Designing a minibinder against a pyruvate/ketoisovalerate oxidoreductase domain

How can one small protein complement an exposed strand edge, hydrophobic patches and charges of both signs? This site on a bacterial pyruvate/ketoisovalerate oxidoreductase catalytic domain-containing protein presents them all. Every structure and binding effect here comes from computation, not measurement.

Target: MKRIVFTGVGGQSVRAVSRILAMALKELDYEVTLLLDYDSSIRNQRISAYLTYGQKPIENPMIDEADVLIRLHQKGDQLVAQKTICDTGLCTDEEVPFGMMGIEKFGQAIFGNMIALGRLFRLIDIDIGHLELEKLLPRTYVKENLKAIQTGYDLNLYED

Starting binder, 73 residues: GATIRSLKRLPDGRWILEIRVDPDDDEDPEEIEDRALALFAEVVAALGLDVPHFNLAQNFKDEKPTFTFSFAN

Computed backbone of the complex, before any changes:
Amino acid sequence: MKRIVFTGVGGQSVRAVSRILAMALKELDYEVTLLLDYDSSIRNQRISAYLTYGQKPIENPMIDEADVLIRLHQKGDQLVAQKTICDTGLCTDEEVPFGMMGIEKFGQAIFGNMIALGRLFRLIDIDIGHLELEKLLPRTYVKENLKAIQTGYDLNLYED
Amino acid sequence: GATIRSLKRLPDGRWILEIRVDPDDDEDPEEIEDRALALFAEVVAALGLDVPHFNLAQNFKDEKPTFTFSFAN
């Protein structure tokens, strides 16, 4: 059983990337539970996605320690993880300038979240060539999102 | 449409609300979730509750999207 956490702030990106991951894992016949934790008392300043997947049904998706934590914003949750991937300056484990890459390669920082999803797919050993990613993505910016995911997937683990 | 599948109050005072969404053919997953969130907001208002924090869970077992909200006053 694997436990993945995306954490950041309001908007669509945490929901979008976590849902794409959940649907991709379901397409690969995993049992998947996605829990979104909303804190609306601070005007959607923080949202976290807790994703659990495995071969057996998941009865209690409680996550107090993650296998992978993806930290996309300074206001995101902090939690113990085997591996942390983060935007620049947000952790000490693996820093990737996702937002800046989004701007430089695709014109907007928001595409950095799809780059982060691609990196995650590689980290958890999902062969994205076996996925119908185009059908899982939002209808807007499909080509850009596909390229962003591929960019993150192809990041060299040893050159960051 | 979005429909309420169940609404119950647990002994500890928390609510569990299950909403099913029947999506349109070309509807994005976030649009589907937004319809569930809108119906959730209507239920919370009808109950007279102020819910600053809640969980939304999906297990992807059902043929149609089903969302489970866990919340308290």

The binder's third strand pairs with the target's Leu34, Leu36 and Tyr38, while its first helix and the preceding loop face the target's Arg15, Arg19 and Arg139. Each candidate is made from, and compared with, the best design so far, called the template. Only an improvement replaces it.

1. Problem: Should F54S be considered a downgrade from the template? Solution: Yes, a large predicted downgrade. Phe54, in the binder's third strand, rests against target Tyr38 and hydrogen-bonds to it backbone to backbone. Serine yields no reliable binding pose, suggesting that strand pairing needs support from a large side chain here.

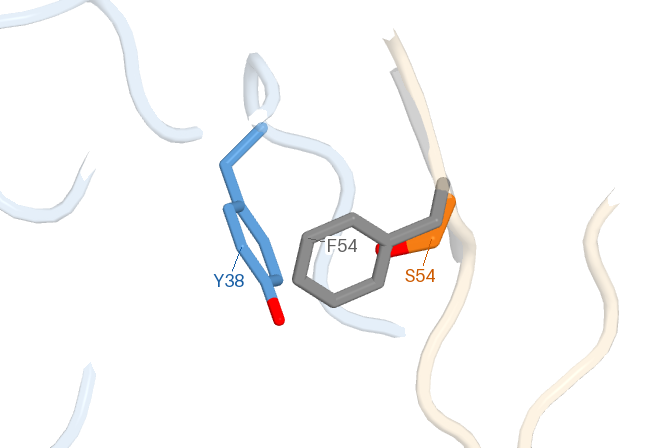
F54S beside target Tyr38, with the old side chain gray, the new one orange and the target blue. These views use one predicted model apiece and draw its polar contacts as dashes; only those that persist from model to model count as bonds in the text.

2. Problem: If H53I and L56E were adopted, would they be worth keeping? Solution: No, predicted binding declines sharply. On the binder's strand, His53 hydrogen-bonds to target Asp37, and Leu56 lies against target Leu36 and Tyr38. The candidate cannot be placed confidently. Losing a polar partner or putting charge on a hydrophobic patch could each be responsible.

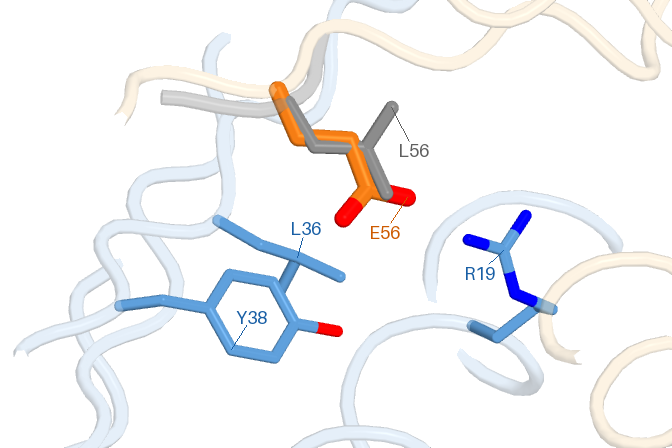
L56E laid onto the earlier design's pose, near target Arg19, Leu36 and Tyr38.

3. Problem: What does E31Y do to affinity? Solution: It is predicted to lower it. Glu31, in the binder's first helix, forms a salt bridge with target Arg139, which tyrosine only grazes. Binder Asp28 also loses its bridge to that arginine, so weaker charge attraction is a plausible cause.

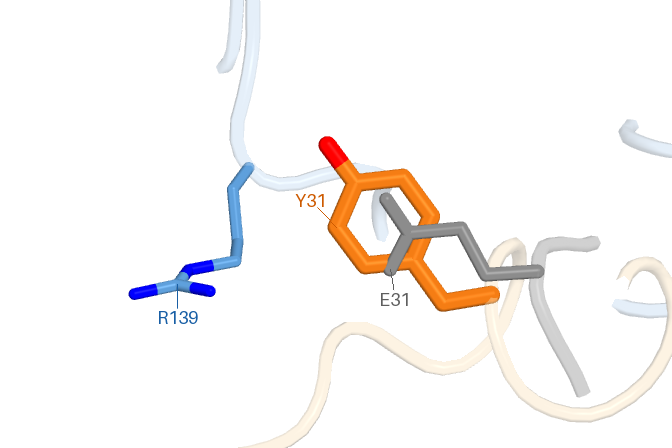
E31Y beside target Arg139.

4. Problem: Briefly, how does Q58E affect binding? Solution: It impairs modelled binding. The binder's strand residue trades a hydrogen bond to target Arg19 for a salt bridge. However, contacts elsewhere with target Met23, Tyr38 and Ser40 disappear, perhaps outweighing the new charge pair.

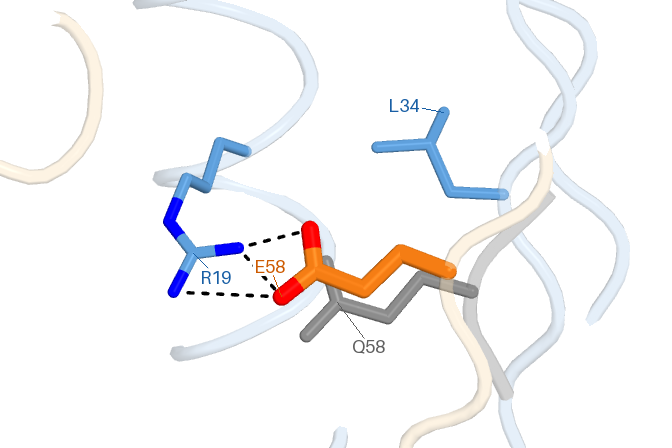
Q58E with target Arg19 and Leu34.

5. Problem: Would you expect D28E with D34Q to destabilise the complex? Solution: Yes, it is predicted to be much less stable. The binder's loop residue Asp28 forms a salt bridge with target Arg139, and its helix residue Asp34 forms one with target Arg15. Lengthening one acid and neutralising the other leaves no dependable pose, and this candidate cannot apportion the blame.

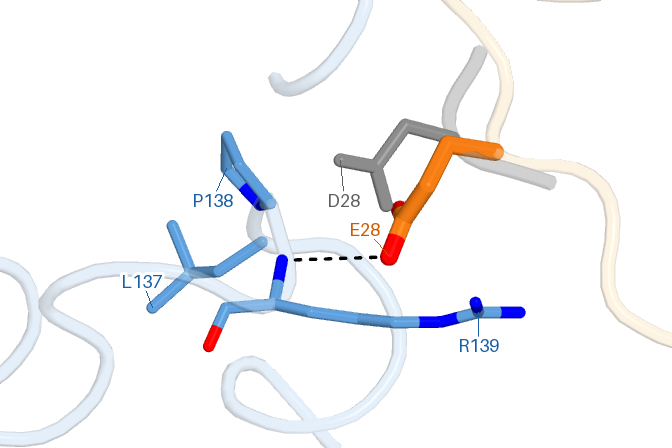
D28E near target Leu137, Pro138 and Arg139.

6. Problem: Does D34Q alone render the binder less effective? Solution: Yes, computed binding is weaker. Glutamine cannot reproduce the salt bridge to target Arg15, and the pose is uncertain. The decline is smaller than in candidate 5, suggesting that D28E adds harm there.

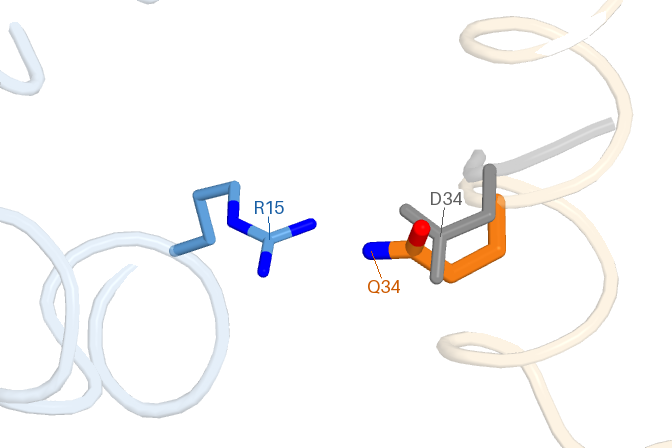
D34Q beside target Arg15.

7. Problem: Does F60L count as a downgrade? Solution: Yes, a predicted downgrade. The binder's loop residue Phe60 covers target Ala22, Lys26, Val32 and Leu34, whereas leucine reaches only Met23 and Lys26. The smaller side chain probably fills this patch less well. Binder Glu33 also loses its salt bridge to target Arg19.

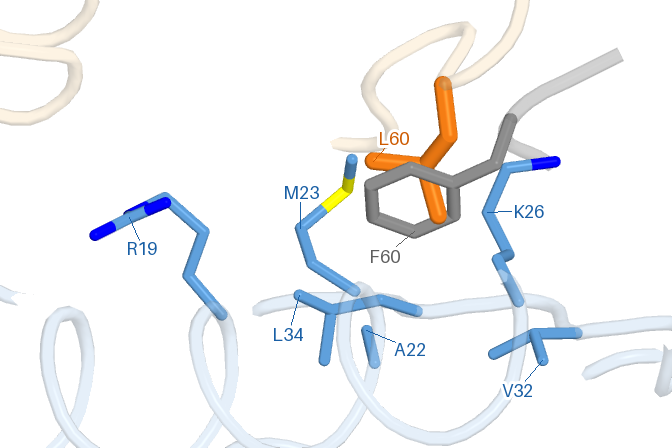
F60L among target Ala22, Met23, Lys26, Val32 and Leu34.

8. Problem: Would P29D and P52I be worth keeping together? Solution: No, expected binding falls steeply. The binder's helix residue Pro29 sits against target Arg19 and Met23, while its loop residue Pro52 hydrogen-bonds through its backbone to target Ser40. No trustworthy pose emerges. Either replacement might disturb packing or backbone shape.

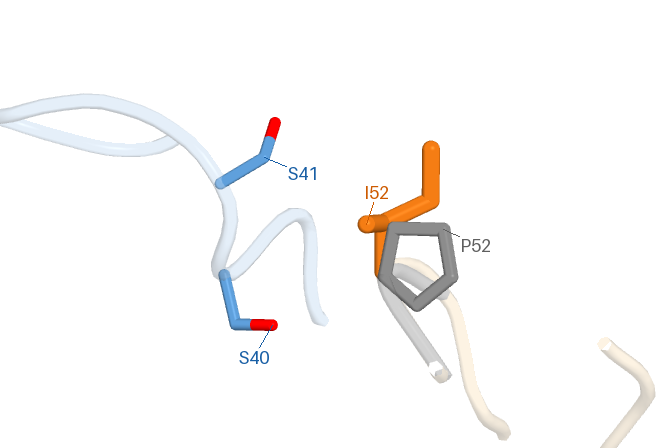
P52I near target Ser40 and Ser41.

9. Problem: What does D34Y do to affinity? Solution: It greatly lowers predicted affinity. A bulky, neutral ring replaces the helix acid paired with target Arg15, and the binder finds no convincing placement. Together with D34Q, this points to a need for negative charge here.

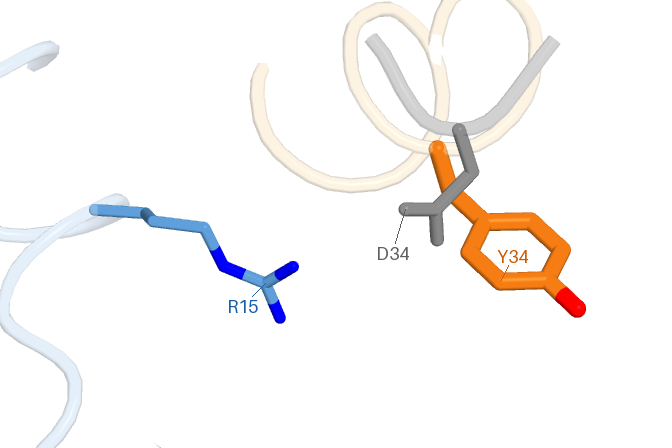
D34Y beside target Arg15.

10. Problem: In brief, what does P52H mean for binding? Solution: It improves predicted binding and enters the template. Histidine keeps the binder loop's backbone hydrogen bonds to target Ser40 but loses proline's packing against target Ser41. These contacts do not explain the gain.

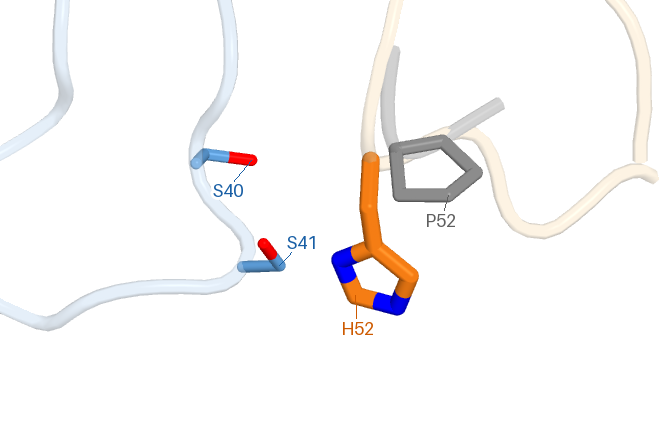
P52H near target Ser40 and Ser41.

11. Problem: Would you expect H52E to destabilise the complex? Solution: Yes, modelled stability drops sharply. The loop's bonds to target Ser40 survive, but binder His53 no longer rests against target Asp39. Repulsion between the new glutamate and that nearby acid is one possible reason.

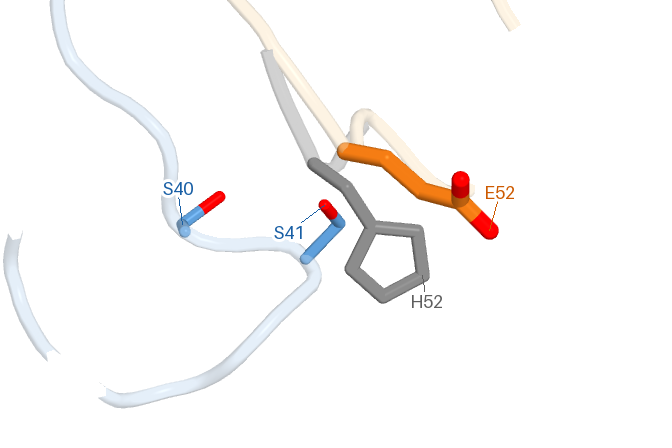
H52E near target Ser40 and Ser41.

12. Problem: Does E31D make the binder less effective? Solution: No, it is predicted to be about equally effective, so the template stands. The shorter acid loses the salt bridge to target Arg139, while binder Glu30 gains a hydrogen bond to target Ala16's backbone. Given E31Y, charge or modest size may matter more than the bridge itself.

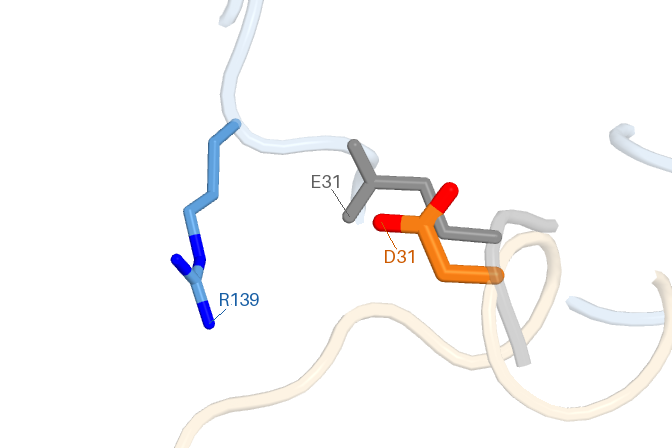
E31D beside target Arg139.

13. Problem: Should we regard N59Y as a downgrade? Solution: No, the prediction is essentially a lateral move, and it is not kept. The binder's strand residue Asn59 only brushes target Val32 and Thr33. Tyrosine settles against Thr33, but this contact apparently adds little.

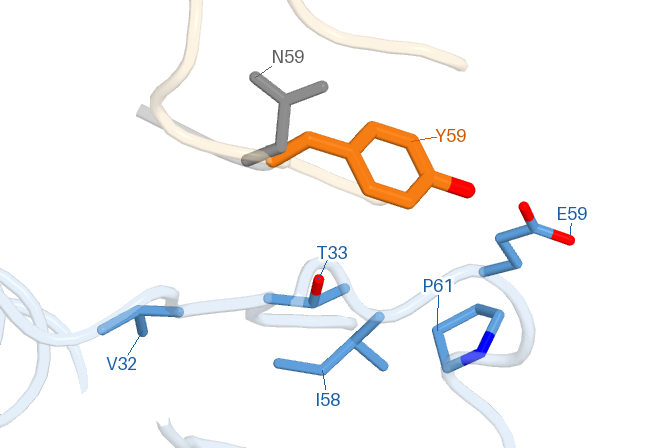
N59Y near target Val32 and Thr33.

14. Problem: If F54V were adopted, would it be worth keeping? Solution: No, computed binding declines greatly. Valine retains both packing and backbone pairing with target Tyr38, yet binder His52 loses its backbone pairing with target Ser40, and binder His53 its contact with target Asp39. As with serine, the missing ring may leave this stretch poorly supported.

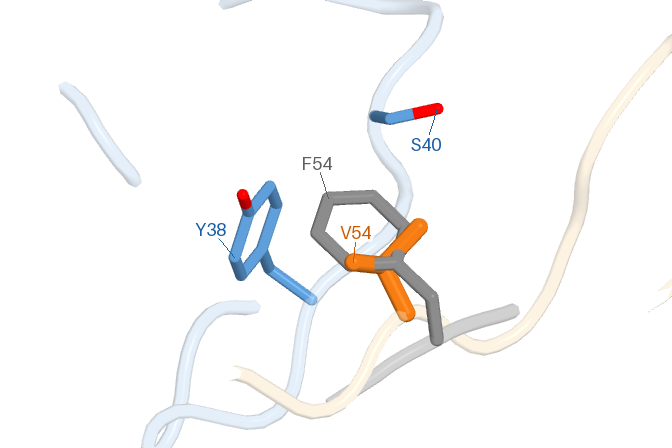
F54V with target Tyr38 and Ser40.

15. Problem: What does Q58Y do to affinity? Solution: It raises predicted affinity and joins the template. By now, binder Gln58 offers only a backbone hydrogen bond to target Leu34. Tyrosine keeps it and lies against target Arg19, Leu34 and Leu36. Covering this surface seems more useful than the charge of Q58E, even though binder Asp28 loses its salt bridge to target Arg139.

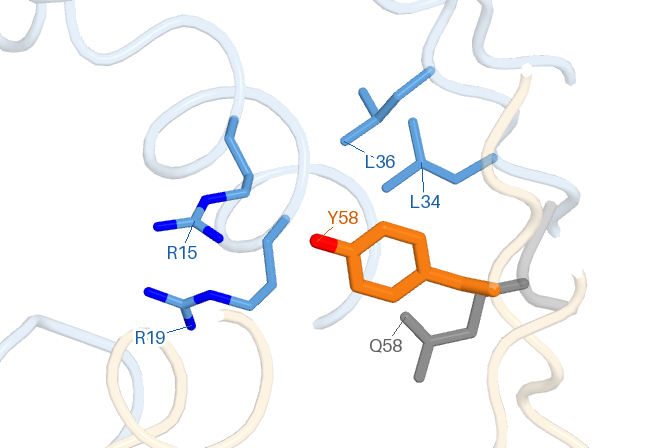
Q58Y among target Arg15, Arg19, Leu34 and Leu36.

16. Problem: Briefly, how does D28T affect binding? Solution: It has essentially no predicted effect, so Asp28 stays. Both residues pack against target Arg139 from the binder's loop. With this salt bridge already absent, removing the charge probably costs little.

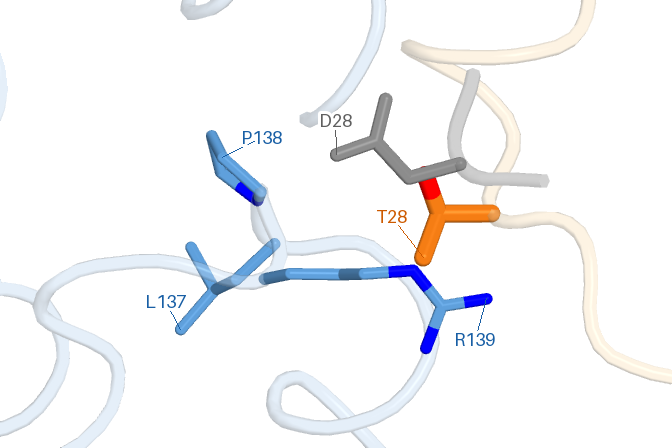
D28T near target Leu137, Pro138 and Arg139.

17. Problem: Would you expect L37F with L56V to destabilise the complex? Solution: No, it is predicted to be stabilised, and both mutations are kept. On the binder's helix, Phe37 presses against target Arg15 and Tyr38, which leucine scarcely reaches. On its strand, Val56 keeps packing and pairing with target Leu36 but gives up Tyr38. The smaller residue may make room for the larger, though neither can be credited alone.

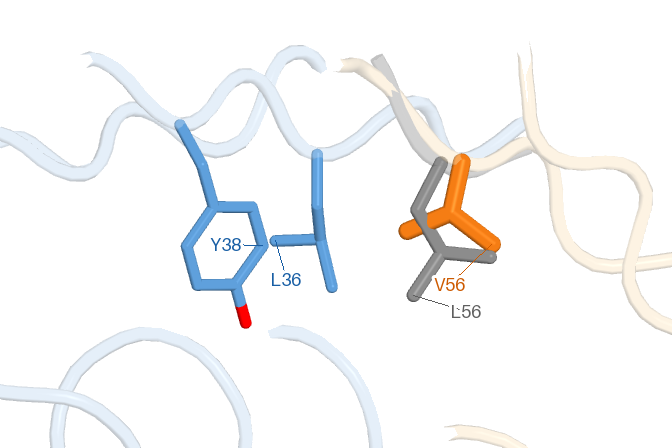
L56V beside target Leu36 and Tyr38.

The best design is candidate 17, carrying L37F, P52H, L56V and Q58Y. It is predicted to bind far better than the starting binder, with a confidently modelled interface.

Final binder: GATIRSLKRLPDGRWILEIRVDPDDDEDPEEIEDRAFALFAEVVAALGLDVHHFNVAYNFKDEKPTFTFSFAN

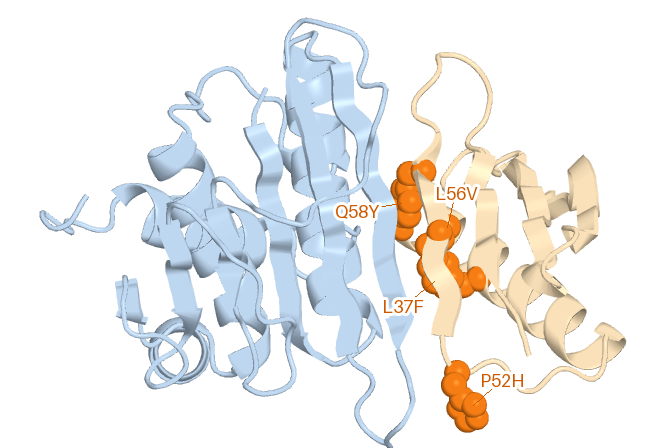
The final complex, with the target pale blue, the binder pale orange and the side chains that differ from the start as orange spheres.

What does this target want? The predictions favor a binder strand paired with target Leu34, Leu36 and Tyr38, supported by aromatic side chains at binder positions 54, 58 and 60. They prefer histidine at binder position 52, and Phe37 combined with a small hydrophobic Val56. On the binder's helix, they favor an acid at 34 facing target Arg15 and accept either acid at 31. Binder Glu33 bridges target Arg15 and Arg19, although no candidate tests it.

The predictions discourage shrinking binder Phe54 or Phe60, neutralising Asp34, and placing tyrosine at 31 or glutamate at 52 or 58. The pairs H53I with L56E and P29D with P52I are also disfavored, with the share of each mutation unresolved.